The surface this binder covered was a long helical stretch of a transposase from Pseudomonadota: valines and a tryptophan near one end, polar side chains mixed with leucines in the middle, and alanines and leucines at the other end. The binder was a 78-residue minibinder with two helices lying along it. All structures and outcomes here were predicted by a model, and none was tested experimentally.

Target sequence: MSADFNPNDPFALMRQFWQNATPAGAQPFLPPLSEEEIDRRIAELRVVEGWLTMNLGALSLQIKTLEMQKAALAALKPKGDA

Starting binder: DSAKEEKRIFVEDVFRGLKAIYEGLIAGQDAGYKYHAEPAKGFSKSIREGIKSQYKLMMKSIKQDLANLKQMRKNLLA

Co-folded model of the target and the binder:
């Protein structure tokens, strides 16, 4: 349960990865993130999360609906009267 | 005669159920876009445009499947 880094420092590893992926010449100065700026970023990502979650559900239902349609066609073809 | 009528009843029952599902998906996409797009006006342009673009693709996909269902009904009852 040790969090030796404050919550603002857990992103230091992410910045290191971004620094390695961006060419030299990236802006050398970034102001510190305030709690208000972090809250705004969270709110933006929550909107995207809600939208993607809704669309995942819609896609799953669309797939299931196509499967039901396929099953209906199969029921019309095989005639197993005996 | 009787077999043709039984097939007709089955097709109409299935079509009604599946059509209702597709119509619900269309309404849900429309409502979901309104719910997410209106509050997003204060967000970045890329987020707003991404949501709009994905909404259009999903809506087109669902409407295409509904159109295909309607054609299936027509073919089966012809």
């Amino acid at each position: 349960m040790s969090a030796d880094f404050n919550p603002n420092d857990p992103f230091a590893l992410m910045r290191q990865f971004w620094q390695n992926a961006t060419p030299a010449g990236a802006q050398p100065f970034l102001p510190p993130l305030s709690e208000e700026e972090i809250d705004r970023r969270i709110a933006e990502l929550r909107v995207v999360e809600g939208w993607l979650t809704m669309n995942l559900g819609a896609l799953s239902l669309q797939i299931k609906t196509l499967e039901m349609q396929k099953a209906a066609l199969a029921a019309l073809k095989p005639k197993g009267d005996a | 005669d009787s077999a043709k009528e039984e097939k007709r009843i089955f097709v109409e029952d299935v079509f009604r159920g599946l059509k209702a599902i597709y119509e619900g998906l269309i309404a849900g996409q429309d409502a979901g876009y309104k719910y997410h797009a209106e509050p997003a006006k204060g967000f970045s342009k890329s987020i707003r445009e991404g949501i709009k673009s994905q909404y259009k693709l999903m809506m087109k996909s669902i409407k295409q499947d509904l159109a295909n269902l309607k054609q299936m009904r027509k073919n089966l009852l012809a």

Each variant was built on the running best, initially the starting design, and compared with it. Residues belong to the binder unless marked as the target's.

The first variant was I47L/Y55M/L69Y, all in the second helix. I47 had rested against target E44 and V48, Y55 against target W51, and L69 against target Q69. Predicted affinity decreased sharply. The binder could not be placed reliably, so there were no new contacts to read. A tyrosine may have been too bulky at 69, but any of the edits could have been responsible.

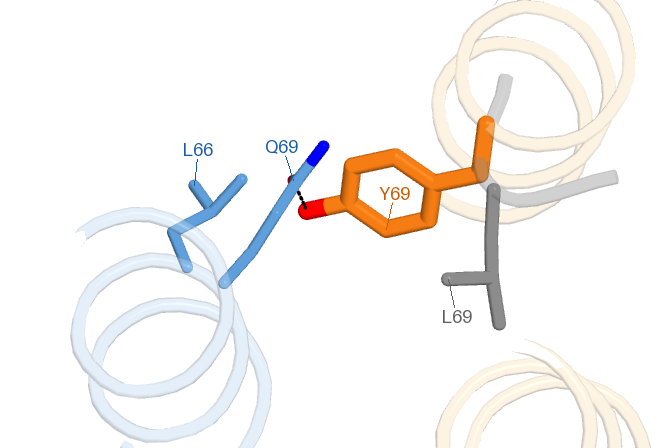
L69Y beside target L66 and Q69, with the old side chain gray, the new one orange and target residues blue. These views use one predicted model apiece and draw its polar contacts as dashes; some don't hold up in repeat predictions, and the text doesn't count them.

In Y33F/I47T/D65P, the original Y33 had touched target W51, I47 had met target E44 and V48, and D65 had hydrogen-bonded to target Q62 while touching target L66. Predicted affinity was lower. F33 kept its contact, T47 bonded to target E44 but left target V48, and P65 retained only target L66. Proline cannot replace aspartate's hydrogen bond and tends to disturb helices, making it a plausible culprit, though it was not tested alone.

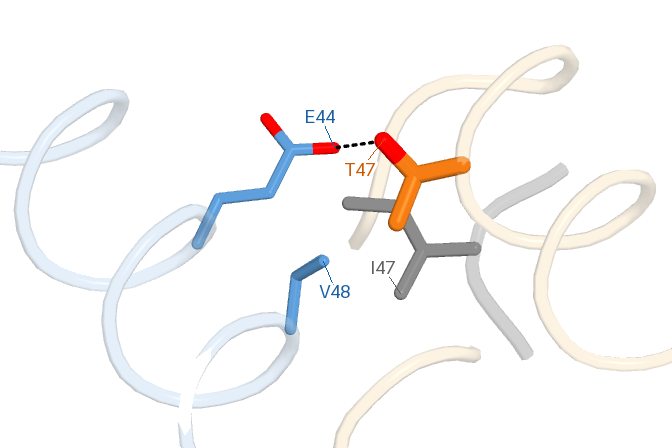
I47T with target E44 and V48.

F43Y added a hydroxyl to a loop residue that had contacted target A43, E44 and V47. Predicted affinity was about the same, and F43 stayed. Y43 touched only target V47, and contacts from Y33 to target W51 and H36 to target G50 disappeared. The contacts do not explain why those losses cost so little.

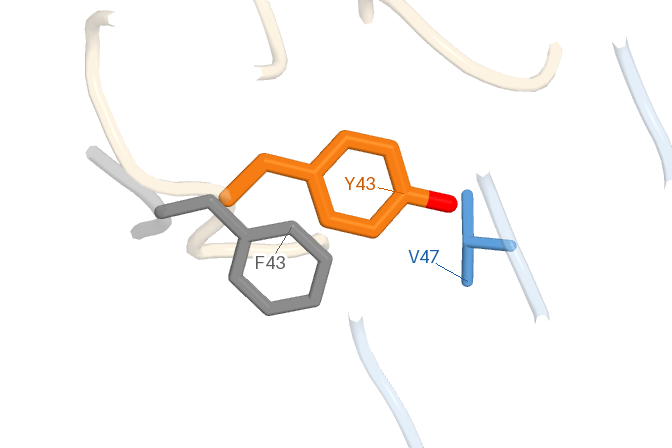
F43Y near target V47, with the old binder superimposed on the new pose.

V11L/L25K/Q29F altered the first helix. V11 had only grazed target L76, L25 had sat among target A58, L61 and Q62, and Q29 had hydrogen-bonded to target N55. A large decrease in predicted affinity followed, with no dependable model of the complex. Burying a lysine's charge in place of leucine could have been costly, as could losing the bond at 29.

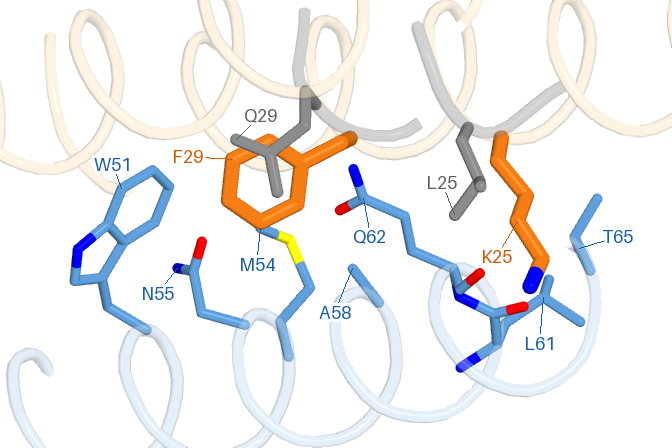
L25K/Q29F overlaid on the earlier design's pose, with target W51, N55, A58, L61 and Q62 among the residues drawn.

Y22L/L25F/D65E replaced a tyrosine that had touched target T65 and bonded to target Q69, the leucine lying on target A58, L61 and Q62, and the aspartate bonded to target Q62. Predicted affinity was much lower, and the binder's placement was again uncertain. Leucine cannot supply tyrosine's hydrogen bond, and the larger residues at 25 and 65 may have crowded the interface, but these effects could not be separated.

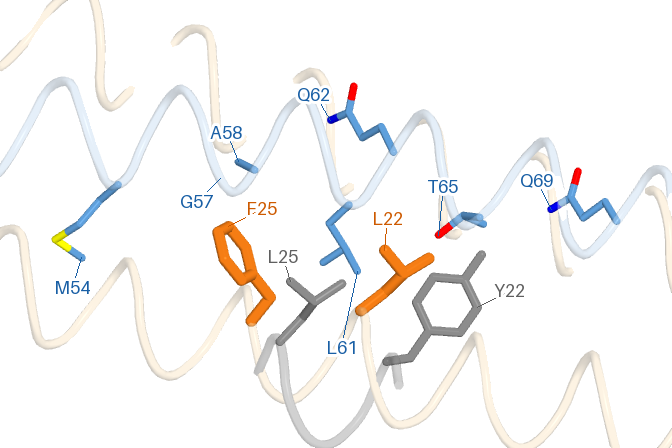
Y22L/L25F facing target residues including A58, L61, Q62, T65 and Q69.

Q54D shortened a side chain that had both leaned on and hydrogen-bonded to target W51. Predicted affinity hardly moved, so the edit was dropped. D54 kept the contact without the bond, while V11 settled against target L76. That hydrogen bond apparently contributed little in this setting.

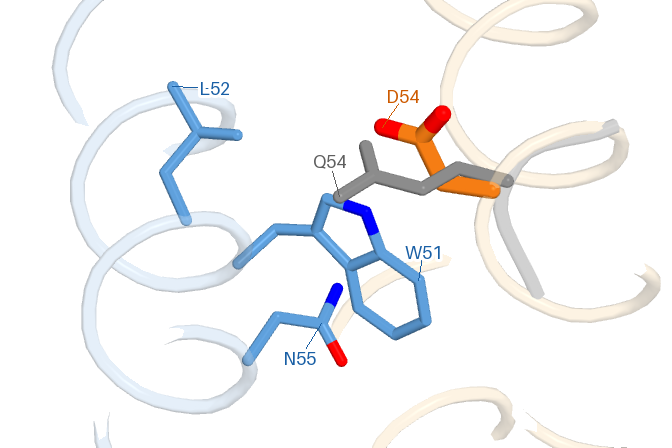
Q54D with target W51, L52 and N55.

D1L changed the binder's first residue, which had no lasting contact with the target. Predicted affinity was essentially unchanged. L1 found no partner either, as might be expected of a loose chain end, although V11 again met target L76. D1 was retained.

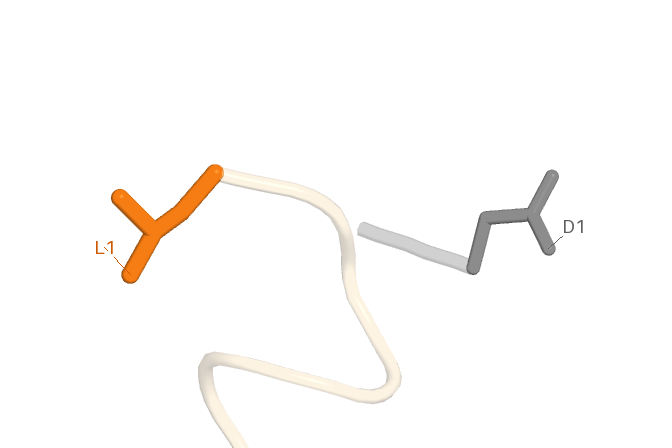
D1L, with the old binder overlaid on the new pose and no target residue near enough to draw.

S44Y put a large ring on a loop position that had just brushed target E44. There was no appreciable change in predicted affinity. Y44 reached target P23, outside the main site, while I47 lost target E44, perhaps an even trade. The starting design remained the running best.

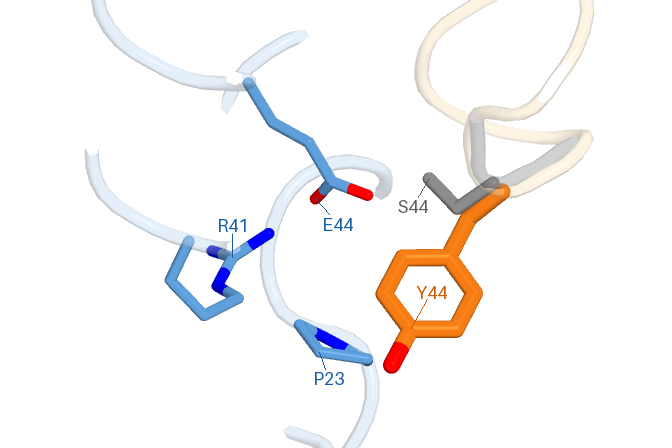
S44Y with target P23, R41 and E44, the old binder superimposed on the new pose.

Q29Y replaced the glutamine that had hydrogen-bonded to target N55. Predicted affinity increased, and this variant became the running best. Y29 kept a bond to target N55 and spread its ring across target W51, M54, N55 and A58. Elsewhere, I21 gained target M68 and Q54 gained target N55, while S61 lost a backbone hydrogen bond with target Q62. Tyrosine probably suited this mixed patch because it covered nonpolar surface while still satisfying the asparagine. The earlier Q29F came with other edits, so it did not show whether the hydroxyl was essential.

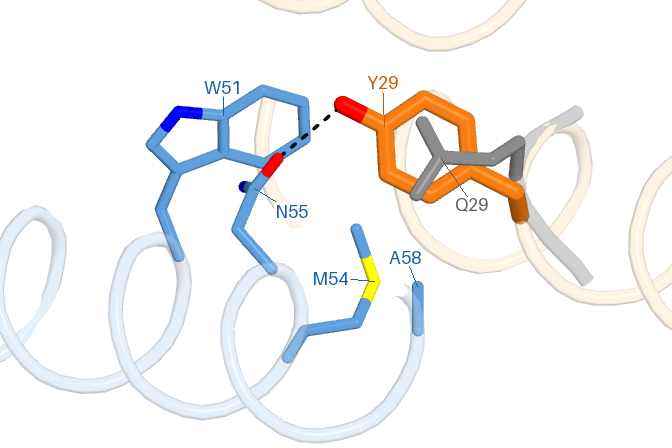
Q29Y among target W51, M54, N55 and A58, with the old binder overlaid on the new pose.

I51M exchanged a branched side chain lying on target W51 for a flexible one. Predicted affinity held steady, and the edit was not kept. M51 touched the same tryptophan, suggesting that either hydrophobic shape could serve.

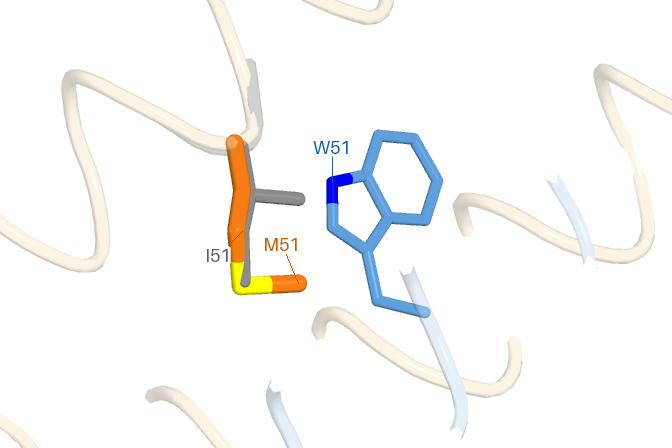
I51M against target W51.

L18N put a polar amide where leucine had contacted target M68 and Q69. Predicted affinity was higher, and the edit joined Q29Y in the running best. N18 lay against target T65 and hydrogen-bonded to target Q69. Matching those polar residues seems to have outweighed the contacts lost, which also included L25 with target Q62, M58 with target A58 and D65 with target L66.

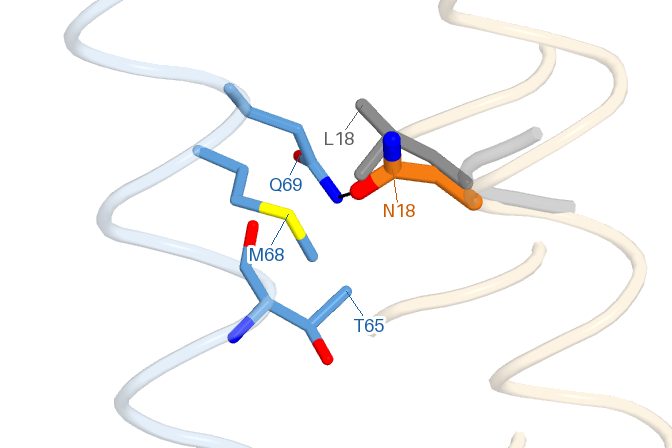
L18N with target T65, M68 and Q69.

V11I/I47H/M72R came next. V11 had been at the fringe of target L76, I47 had touched target E44 and V48, and M72 had lain on target Q69 and L73. Predicted affinity decreased greatly. I11 reached target A72 and L76, but F10 lost both, along with target A75. H47 only skimmed target F17 and V48, and R72 bonded to target Q69 while leaving target L73. Disrupted hydrophobic packing at both ends was a likely cause, despite gains such as a bond from Y22 to target T65. No single edit could be blamed.

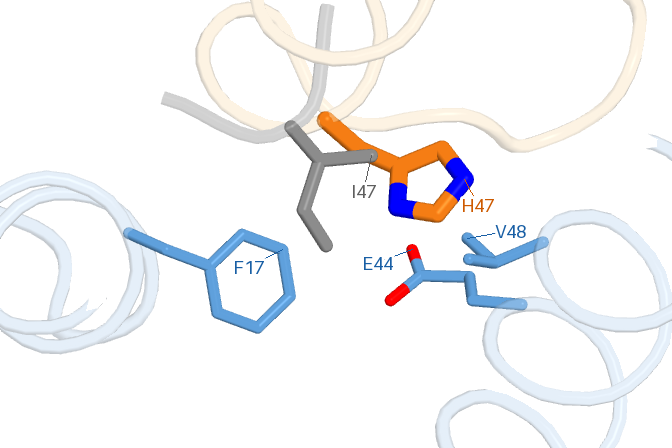
I47H near target F17, E44 and V48, with the old binder superimposed on the new pose.

H36Y/P39A/I51M involved a histidine that by then touched target G50, W51 and M54, a proline on target V47, and the isoleucine on target W51. Predicted affinity increased, and all three edits were carried forward. Y36 kept the histidine's neighbours and hydrogen-bonded to the backbone of target G50, while A39 and M51 kept their predecessors' partners. Q54 gained a bond to target N55, and I47 lost target V48. Glycine leaves its backbone accessible, which may have suited tyrosine, and alanine may have steadied the helix. I51M alone had made little difference earlier, pointing toward the other edits without distinguishing them.

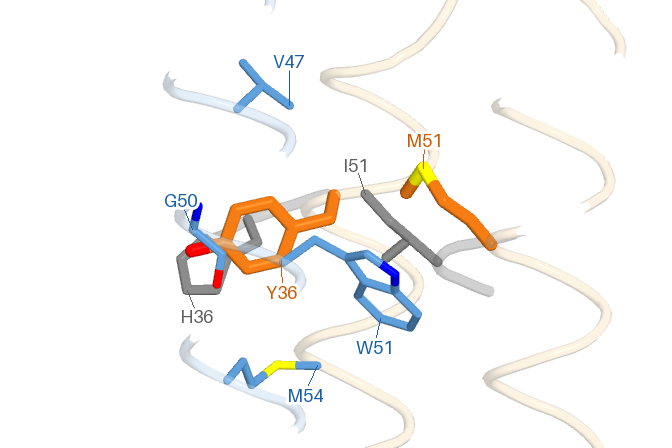
H36Y/I51M around target V47, G50, W51 and M54.

Q54D was tried again on this running best, where Q54 touched and hydrogen-bonded to both target W51 and N55. Predicted affinity stayed level, and glutamine remained. D54 kept its contact and bond with target W51 but let go of target N55, so that link appeared dispensable.

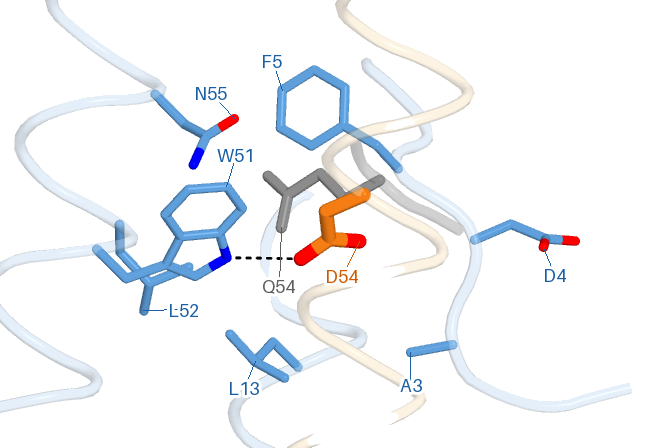
Q54D with target W51, L52 and N55, plus target A3, D4, F5 and L13.

V14F enlarged a residue that had touched target A72. The variant had much the same predicted affinity and was set aside. F14 extended to target M68 and Q69 as well, but F10 lost target A75 and N18 lost target T65. The ring may have gained its contacts at its neighbours' expense.

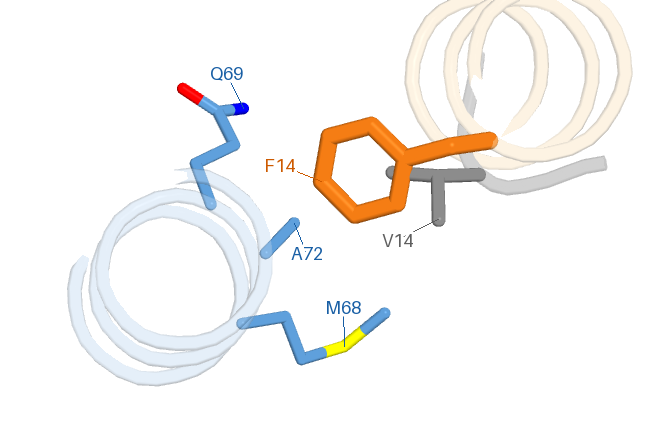
V14F facing target M68, Q69 and A72.

Y33F removed the hydroxyl from a ring resting on target W51. Predicted affinity was neither clearly higher nor lower, so Y33 stayed. F33 made the same contact, suggesting the hydroxyl was unnecessary and that the earlier decrease with Y33F/I47T/D65P came from its other edits.

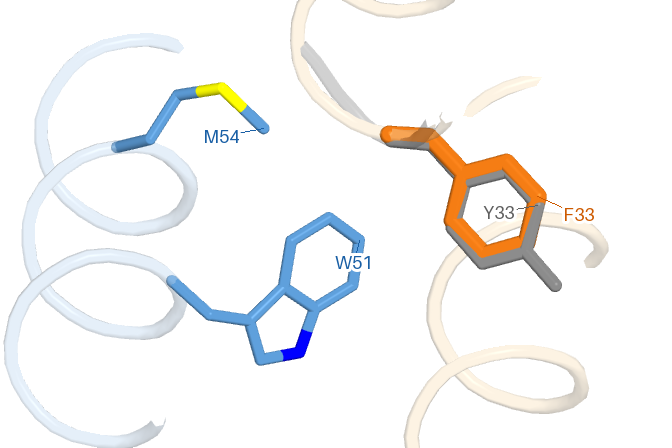
Y33F beside target W51 and M54.

The best design overall was L18N/Q29Y/H36Y/P39A/I51M, with a confidently modelled interface and much higher predicted affinity than the start.

Final binder: DSAKEEKRIFVEDVFRGNKAIYEGLIAGYDAGYKYYAEAAKGFSKSIREGMKSQYKLMMKSIKQDLANLKQMRKNLLA

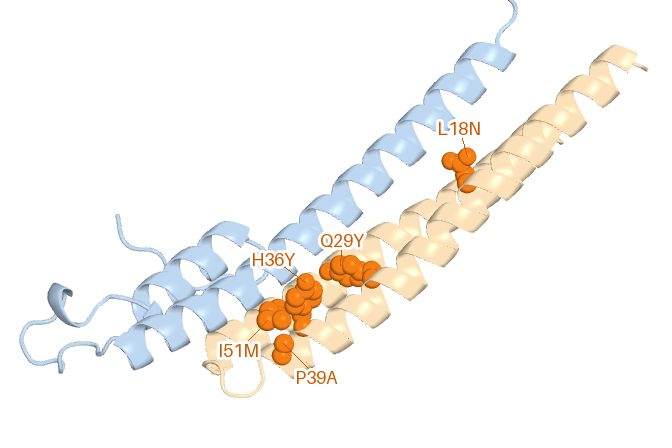
The final complex, with the target pale blue, the binder pale orange and the side chains changed from the start as orange spheres.

For this target, the predictions favored aromatic cover around target W51 and M54, combined with well-placed hydrogen bonds. The clearest case was Y29, bonded to target N55. Y36, bonded to the backbone of target G50, was supported only together with A39 and M51. Nearby, position 33 accepted tyrosine or phenylalanine, 51 isoleucine or methionine, and 54 glutamine or aspartate. Along the polar stretch, asparagine was preferred to leucine at 18, joining Y22 in bonding to target Q69, while S61 and D65 paired with target Q62. Hydrophobic residues carried much of the rest: I21 and L25 on target L61, and F10, M72 and L76 on the patch formed by target A72, L73 and L76.

The predictions disfavored variants with lysine or phenylalanine at 25, replacements for Y22, I47 or D65, or arginine at 72, as well as the one carrying Y55M/L69Y, though all of that evidence came from combined edits. Extra bulk at 14 or 44 brought no predicted gain, so a new contact looked most useful when it matched the target's local chemistry and left the surrounding hydrophobic anchors in place.